# Reading a nanobody interface on a NifU-like protein

A glutamate on one of the target's strands offers two kinds of grip: a backbone that can pair with another chain, and a charged side chain that can accept hydrogen bonds. The target is a NifU N-terminal domain-containing protein of the NIF iron-sulfur cluster assembly system, from an unclassified Candidatus Pelagibacter. The binder is a nanobody. Every structure and binding effect described here is computed, not measured.

Target sequence: MIDAKIIKIALNAKYNKLLSDYDFEITKKNKTCGDLITIRLNNKKKTTLTYDAKSCFFTKAAAEILSKNISKYNLAQLKDLKDEIRSYFKSGNKKISKNLKPFEIILNKKYKMRKDCILLPISAVIEVLDVKR

Starting nanobody: QVQLQESGGGLVQAGGSLRVSCAASGRTSSIKVMAWFRQAPGKEREFLAAMSWNGIFLYGDSVRGRFTISRDYAKNSVDLQLDGLRPEDTAVYYCAASLRGGVSIRAGYYDYWGQGTQVTVSS

Modelled complex:
């Protein structure tokens, strides 16, 4: 059963709409369950992230949390965030680092099967920013 | 190290159909997404359709229901079937490819481009 706070984050999302003013846009699919997310990133002065997710509540909640906190992360920190989430679910480590803190509500071992849902919005932002241009 | 070549453009009457094809060569095993754009004179490149090898299919709003993207696995090519053509569909049609698994409606996302094929729709 999903914590009601996670559902509330997903349903009351401020950033679950695609804004027309953006620098980057990507659609990614969750390889495990087929969830889709489109993200738009404006990275000129203040980083803003908006999204449209056809997904479970975990992807929506993770996308909303990421959007609220996107200005706190550069590309290297986003890569670290992804690795820390993966390690949290893989090794049984329960330590919540400063980098992980905004995501604490969705980091619970009972959600282990939702790891890829949680990672999808983060992976989308990394992939759109990690370009050779 | 990826080269793309479009074919199948030409002149067609309004209401007609055309099939444009994009053949890939070089390190084609690294391709994960192929997309079609078009550009009319004086306009920016417009996204038409894209597909990823992991099952993402996207269509531009102006062509939804009229254009169909498909992959020919034997030829390692991606085709765009253009149905219900209108004079405003007249443009150079460009194929693009990405080695990344995500799909974008933005032309700037794609690293590999073909030379384009002209589609002209007469009234």
């Amino acid at each position: 059963m999903i914590d009601a706070k996670i559902i509330k984050i997903a349903l009351n999302a401020k950033y679950n709409k695609l804004l027309s003013d953006y620098d980057f846009e990507i659609t990614k699919k969750n390889k495990t369950c087929g969830d889709l997310i489109t993200i738009r990133l404006n990275n000129k002065k203040k980083t803003t992230l908006t999204y449209d997710a056809k997904s479970c509540f975990f992807t929506k909640a993770a996308a909303e949390i990421l959007s609220k906190n996107i200005s706190k992360y550069n590309l290297a920190q986003l890569k670290d965030l992804k690795d820390e989430i993966r390690s949290y679910f893989k090794s049984g480590n329960k330590k919540i680092s400063k980098n992980l803190k905004p995501f604490e509500i969705i980091l619970n071992k009972k959600y282990k099967m939702r790891k890829d849902c949680i990672l999808l919005p983060i992976s989308a932002v990394i992939e759109v920013l990690d370009v050779k241009r | 190290q990826v080269q793309l070549q479009e074919s199948g453009g030409g002149l067609v009457q309004a209401g007609g159909s055309l099939r444009v094809s994009c053949a890939a060569s070089g390190r084609t095993s690294s391709i994960k997404v192929m997309a079609w754009f078009r550009q009319a004179p004086g306009k920016e490149r417009e996204f038409l359709a894209a597909m990823s090898w992991n099952g993402i299919f996207l269509y531009g709003d102006s062509v939804r229901g009229r254009f169909t993207i498909s992959r020919d696995y034997a030829k390692n090519s991606v085709d765009l079937q253009l149905d219900g053509l209108r004079p405003e569909d007249t443009a150079v049609y460009y194929c693009a490819a990405s080695l990344r698994g995500g799909v974008s409606i933005r032309a700037g996302y794609y690293d590999y481009w073909g030379q384009g094929t002209q589609v002209t729709v007469s009234s």

Numbering runs sequentially along each chain, without an antibody scheme. The glutamate is the target's Glu25, and its strand continues through Ile26, Thr27, Lys28 and Lys29. The nanobody's CDR3 loop lies along this strand and reaches the target's helical Glu127, while CDR2 meets the Lys29 end. Each trial changes the running best, which at first is the starting nanobody.

## CDR3 along the strand

What follows from alanine in place of Ile105 and tryptophan in place of Asp111, both in CDR3?

Predicted binding is greatly reduced, and both changes are dropped. Ile105 rests against the target's Glu25 and hydrogen-bonds to it through the backbone, while Asp111 forms a salt bridge with the target's Arg133. The variant has no reliable pose. Lost packing or lost charge pairing could be responsible.

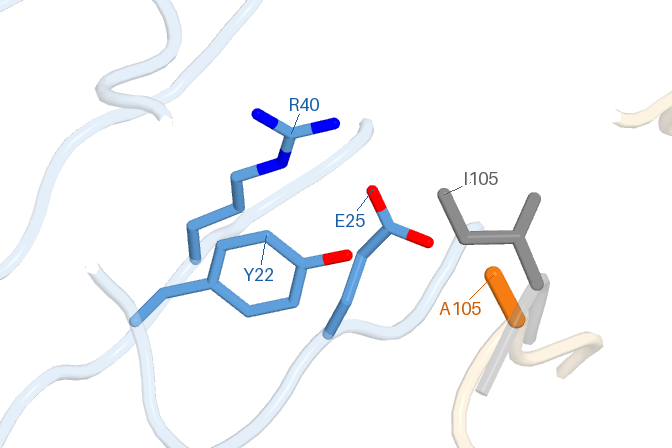
Alanine in place of Ile105 near the target's Tyr22, Glu25 and Arg40, with the old side chain gray, the new one orange and target residues blue. Dashes in these pictures mark polar contacts in a single prediction; the description keeps to bonds found in a majority of the models.

How does the nanobody fare with alanine in place of Gly102 and threonine in place of Ile105?

The modelled interaction gets stronger, and this becomes the running best. Gly102's backbone bond to the target's Glu127 gives way to alanine packing against the target's Ile26 and Lys28. Thr105 keeps the packing on Glu25 and pairs with its backbone, adding a further hydrogen bond there, as suits a side chain with a hydroxyl.

The pose shifts: the binder's Arg100 and Gly101 lose their bonds to Glu127, while its Ser104 and Arg106 settle against the target's Ile26 and Phe24. A closer fit along the strand may explain the gain, though neither change is tested alone.

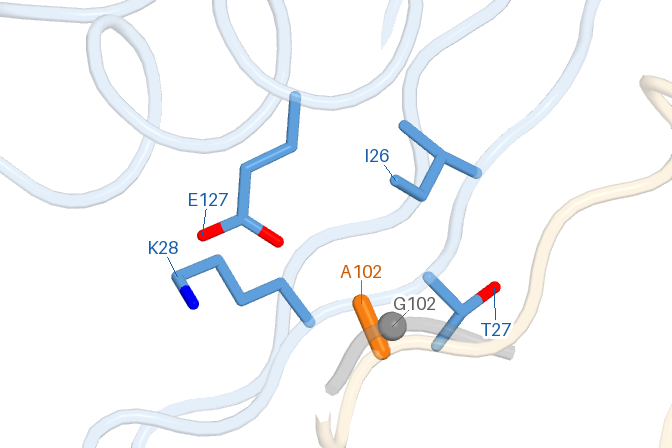
Alanine in place of Gly102, with the target's Ile26, Thr27, Lys28 and Glu127.

What about histidine in place of both Ile56 and Val103, with tyrosine in place of Ser104?

The predicted effect is strongly negative, so the running best stands. Ile56 in CDR2 touches the target's Thr27 and Leu36, Val103 pairs backbones with Thr27, and Ser104 bonds to the target's Glu25 backbone. No dependable arrangement emerges with the rings, which may be too bulky this close to the strand.

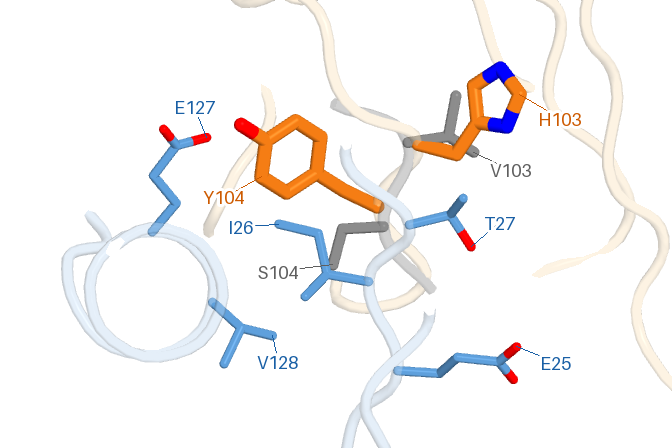
Tyrosine in place of Ser104 and histidine in place of Val103, overlaid on the earlier pose near the target's Glu25, Ile26 and Thr27.

## Charged and polar contacts around the strand

What do lysine in place of Arg100 and glutamate in place of Asp111 do?

Together they are computed to be highly unfavorable, and are set aside. Arg100 only grazes the target's Glu127 and Asp130, while Asp111 now forms a salt bridge with the target's Lys132. Both charges are preserved, yet the binder's placement becomes uncertain. Glutamate's extra length might disturb that bridge, but the contacts do not settle it.

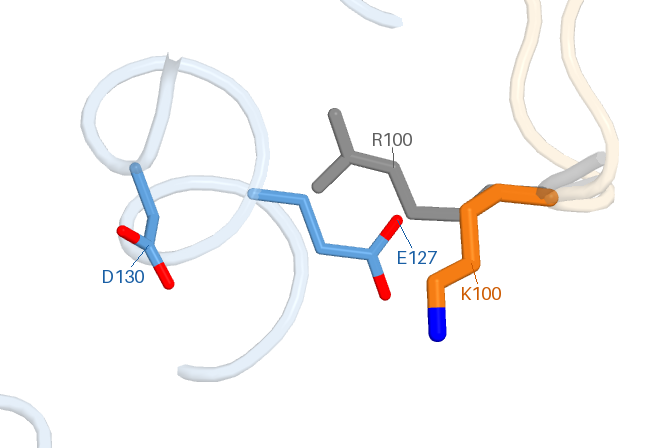
Lysine in place of Arg100, overlaid on the earlier pose beside the target's Glu127 and Asp130.

What happens with tyrosine in place of both Leu58 and Ser104?

The modelled interaction gets much weaker, and neither stays. Leu58 in CDR2 leans on the target's Glu25, and Ser104 lies against the target's Ile26. The variant cannot be placed with confidence. Tyr104 also appears in an earlier loss, which suggests crowding there without proving it.

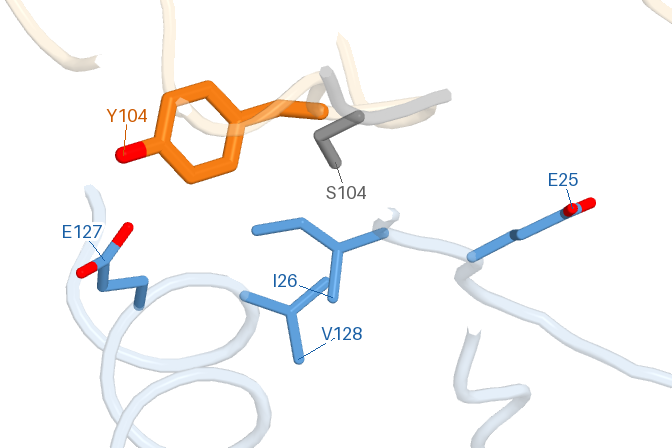
Tyrosine in place of Ser104, overlaid on the earlier pose near the target's Glu25, Ile26 and Val128.

What is the effect of arginine in place of Leu58, isoleucine in place of Thr105 and aspartate in place of Arg106?

This set is predicted to be very harmful and is discarded. No trustworthy pose remains. Isoleucine lacks the hydroxyl that Thr105 offers the target's Glu25, and Arg58 puts a long, charged chain where leucine packed. Arg106 lies against the target's Phe24 and Val131 and bonds to its Val128 backbone, a reach that short, negative aspartate is unlikely to match.

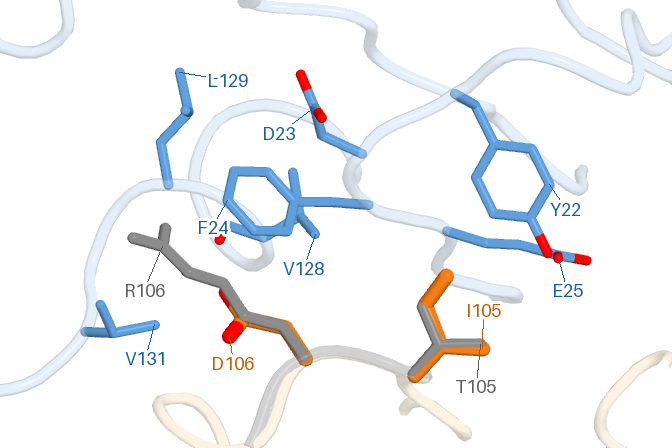
Aspartate in place of Arg106 and isoleucine in place of Thr105, overlaid on the earlier pose near the target's Phe24, Glu25, Val128 and Val131.

How do phenylalanine in place of Lys32, asparagine in place of Arg100 and proline in place of Thr105 turn out?

Predicted binding falls sharply, leaving the running best as it is. Lys32 in CDR1 sits near the target's like-charged Lys31, and Arg100 contributes little contact. Any relief from removing that repulsion is hidden, since the variant finds no convincing pose. Proline is a plausible cause, having no backbone NH to offer the target's Glu25.

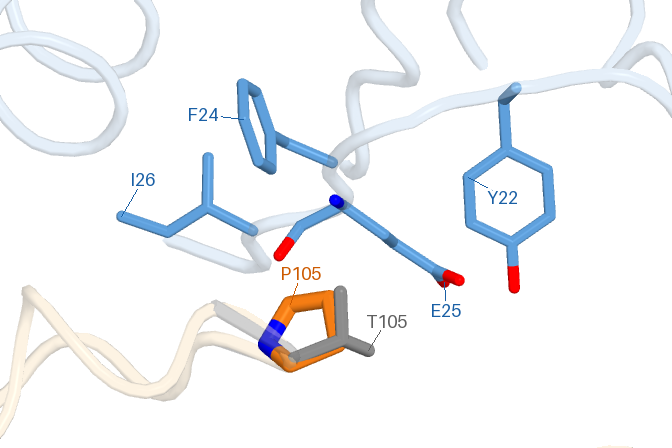
Proline in place of Thr105, overlaid on the earlier pose beside the target's Phe24, Glu25 and Ile26.

What comes of asparagine in place of Leu58, lysine in place of Arg100 and valine in place of Ser104?

Predicted binding is improved, and all three enter the running best. Asn58 hydrogen-bonds to the target's Glu25, which leucine only rested against. Val104 gives up serine's bond to the Glu25 backbone but keeps a nonpolar contact with the target's Ile26. Each seems well matched to its partner, though the credit cannot be divided.

Lys100 makes no lasting contact, and the binder's Lys32 is no longer close to the target's Lys31. Since Lys100 is tolerated here, Glu111 becomes the likelier cause of their earlier joint loss.

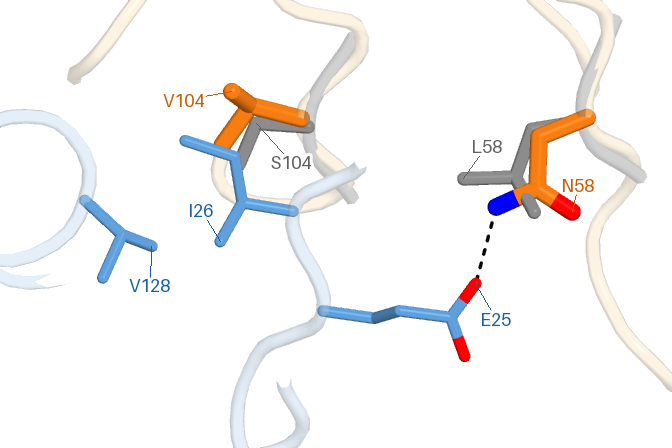
Valine in place of Ser104 and asparagine in place of Leu58, with the target's Glu25, Ile26 and Val128.

## The patch around the target's Phe24 and Ile26

What results from phenylalanine in place of Val103 and aspartate in place of Arg106?

The pair is computed to be strongly unfavorable and is not kept. Val103 pairs with the target's Thr27 backbone, and Arg106 spans the target's Phe24, Val128 and Val131. Aspartate would remove a like-charge encounter with the target's Arg133, but no credible pose is found. Arginine's packing and hydrogen bond may outweigh that repulsion.

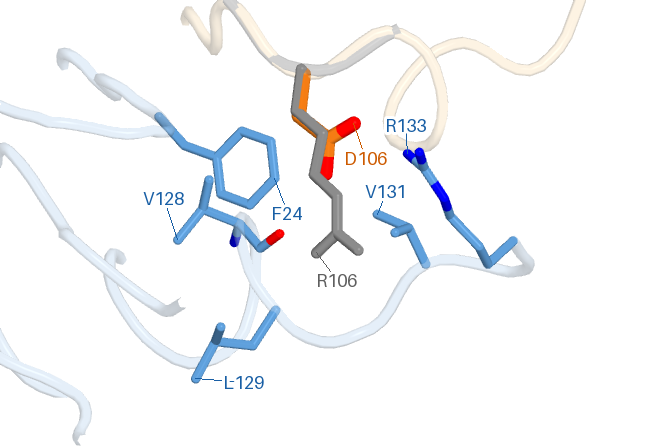
Aspartate in place of Arg106, overlaid on the earlier pose near the target's Phe24, Val128, Val131 and Arg133.

How about isoleucine in place of Val103, histidine in place of Arg106 and proline in place of Gly108?

Predicted binding is reduced, so these are left behind. Ile103 preserves the backbone pairing with the target's Thr27, and Pro108, like glycine, only brushes the target. His106 still touches the target's Phe24 but loses Val131 and the bond to Val128. That shorter reach may be the cost, despite a new salt bridge from the binder's Asp61 to the target's Arg40.

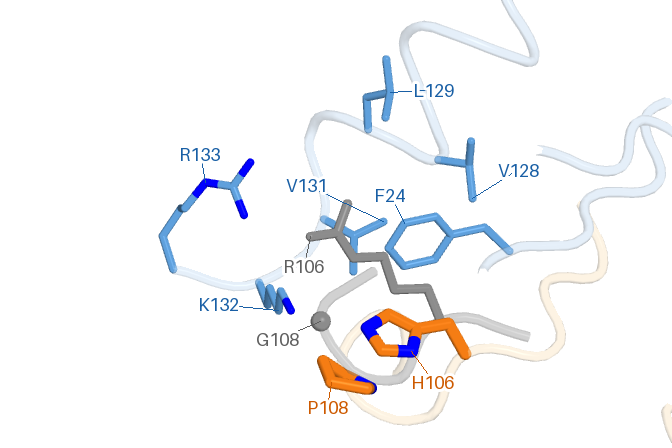
Histidine in place of Arg106 and proline in place of Gly108, with the target's Phe24, Val128 and Val131.

What happens with phenylalanine in place of both Val104 and Arg106, and arginine in place of Thr105?

The predicted effect is heavily negative, and the running best holds. These neighbors normally cover the target's Phe24, Glu25 and Ile26, but the variant's position is unresolved. Phenylalanine might seem suited to nonpolar partners, yet the rings may crowd the strand, and neither can donate a side-chain hydrogen bond.

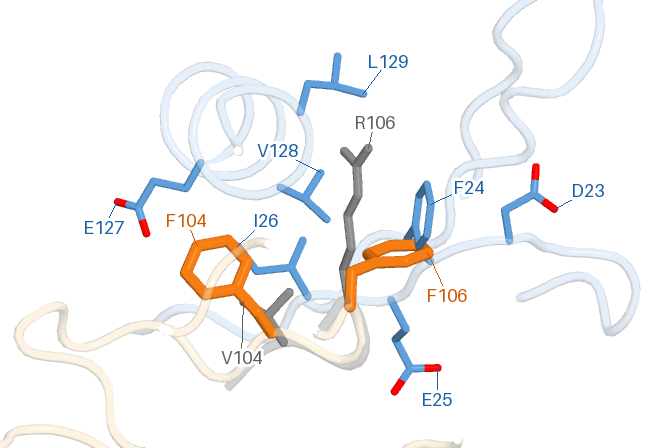
Phenylalanine in place of Arg106 and Val104, overlaid on the earlier pose near the target's Phe24, Ile26 and Val128.

What do methionine in place of Ile56, proline in place of Ala102 and leucine in place of Thr105 bring?

The modelled interaction weakens greatly, and none is retained. The binder adopts a different pose. Pro102 touches the target's Ile26, Glu127, Val128 and Val131, while Leu105 leaves the target's Glu25 to pack on Tyr22 and pair with Asp23. Met56 hardly reaches the target's Thr27, giving up isoleucine's hold on Lys28 and Leu36. The new packing apparently cannot make up for the displaced strand pairing.

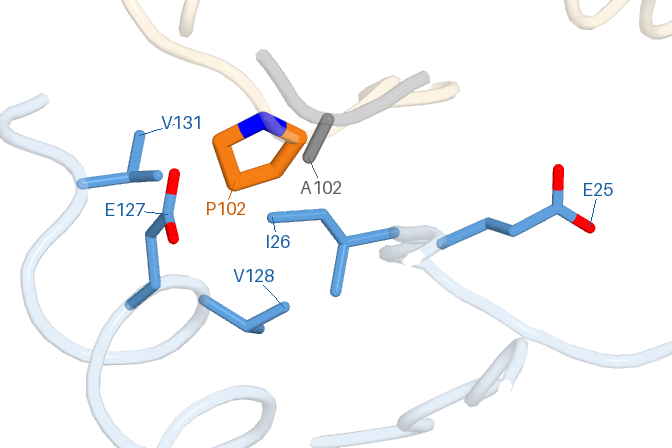
Proline in place of Ala102 near the target's Ile26, Glu127, Val128 and Val131, with the old binder overlaid on the new pose.

What is the result of tryptophan in place of Val104, histidine in place of Arg106 and arginine in place of Gly108?

Predicted binding drops steeply, and the changes are dropped. Trp104 reaches the target's Glu127 as well as Ile26, but His106 keeps only Phe24. Arg108 also touches Phe24, bringing its charge near the target's Arg133. The binder's Thr105 loses a bond to the Glu25 backbone, and its Tyr109 loses one to Glu127. Added bulk seems to come at the expense of hydrogen bonds.

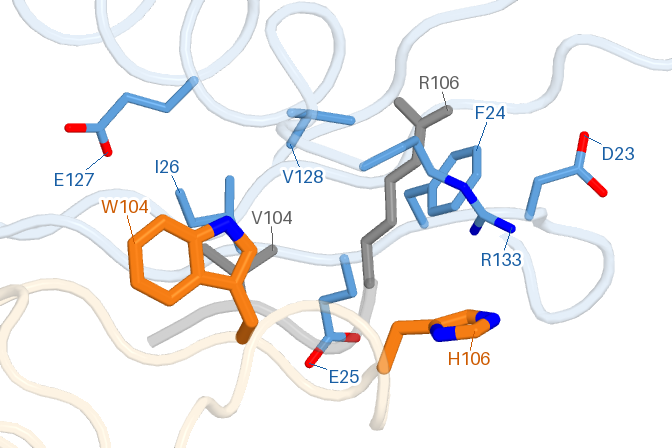
Histidine in place of Arg106 and tryptophan in place of Val104, with the target's Phe24, Ile26, Glu127 and Arg133.

## CDR2 and CDR3 on either side of the strand

How does the design respond to arginine in place of Asn58 and threonine in place of Tyr109?

The combination is predicted to be very harmful and is rejected. Asn58 bonds to the target's Glu25, while Tyr109 packs against and bonds to the target's Glu127. No well-defined pose survives. Threonine is probably too short to stand in for tyrosine, and arginine may fit poorly despite its attraction to glutamate.

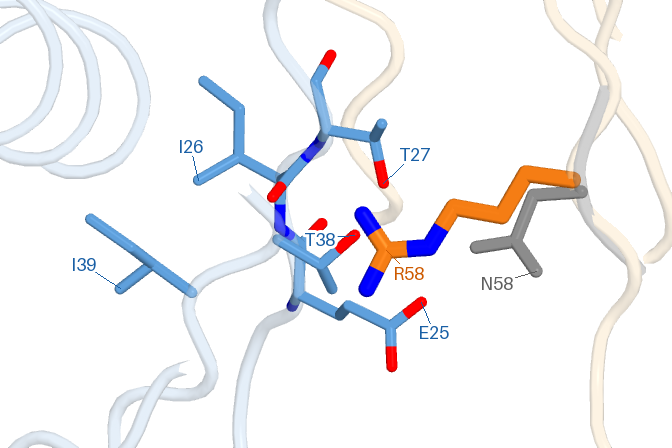
Arginine in place of Asn58, overlaid on the earlier pose near the target's Glu25, Thr27 and Thr38.

What follows from aspartate in place of Asn54 and serine in place of Ala102?

The predicted effect is positive, giving a new running best. Asp54 in CDR2 keeps the backbone bond to the target's Lys29 and now packs against it, placing a negative charge by a positive one. Ser102 retains alanine's contacts with the target's Ile26 and Lys28 and adds a hydrogen bond to Glu127. Either addition could outweigh the binder's Ile56 losing touch with Lys28.

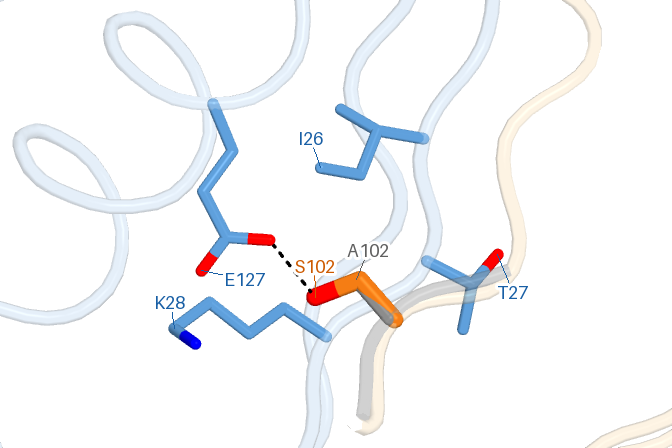
Serine in place of Ala102, with the target's Ile26, Thr27, Lys28 and Glu127.

What about phenylalanine in place of Val103 and histidine in place of Arg106?

The modelled interaction gets far weaker, so the running best is unchanged. Phe103 keeps the backbone pairing with the target's Thr27 and also packs on it, while the binder's Ile56 loses that contact. His106 touches the target's Phe24 and Val131 but lacks the bond to Val128. The binder's Asp54 trades its backbone bond and packing with the target's Lys29 for a salt bridge. These exchanges do not clearly explain so large a loss.

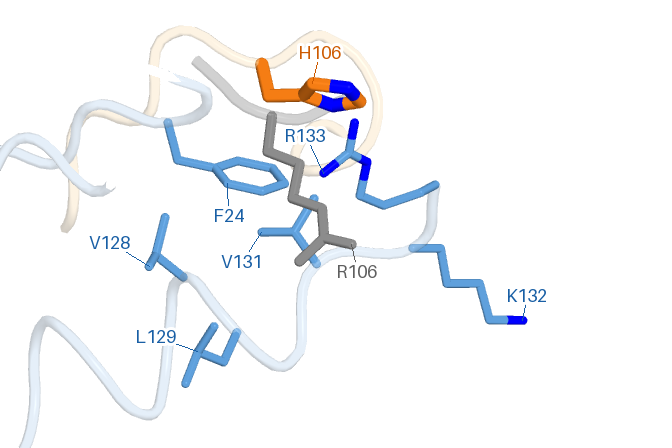
Histidine in place of Arg106, with the target's Phe24, Val128 and Val131.

## The whole interface

The best design overall carries Asp54, Asn58, Lys100, Ser102, Val104 and Thr105. Its predicted binding is greatly improved over the start, and its interface is modelled with confidence.

Final nanobody: QVQLQESGGGLVQAGGSLRVSCAASGRTSSIKVMAWFRQAPGKEREFLAAMSWDGIFNYGDSVRGRFTISRDYAKNSVDLQLDGLRPEDTAVYYCAASLKGSVVTRAGYYDYWGQGTQVTVSS

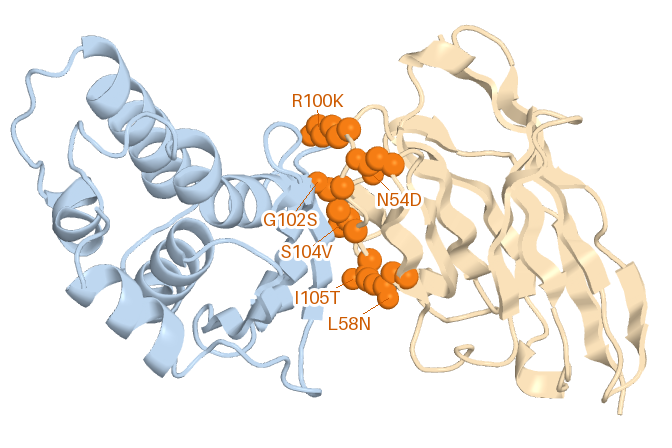
The final complex, with the target pale blue, the binder pale orange and side chains that differ from the start as orange spheres.

The predictions favor a CDR3 that follows the target's strand, with Val103 and Thr105 pairing with the backbone of the target's Thr27 and Glu25. Compact side chains suit this stretch: a small hydroxyl at binder position 102, valines at 103 and 104, and threonine at 105. Longer reach is favored at the edges, where the binder's Arg106 spans the target's Phe24, Val128 and Val131 and its Tyr109 meets Glu127. In CDR2, the favored pattern is aspartate at 54 beside the target's Lys29, branched nonpolar isoleucine at 56 against Thr27 and Leu36, and a short amide at 58 for Glu25.

The predictions disfavor aromatic rings at binder positions 103 and 104, proline or bulky side chains at 105, and replacement of Arg106 or Asp111. Because every trial combines changes, these are patterns across variants and do not establish the effect of any single residue.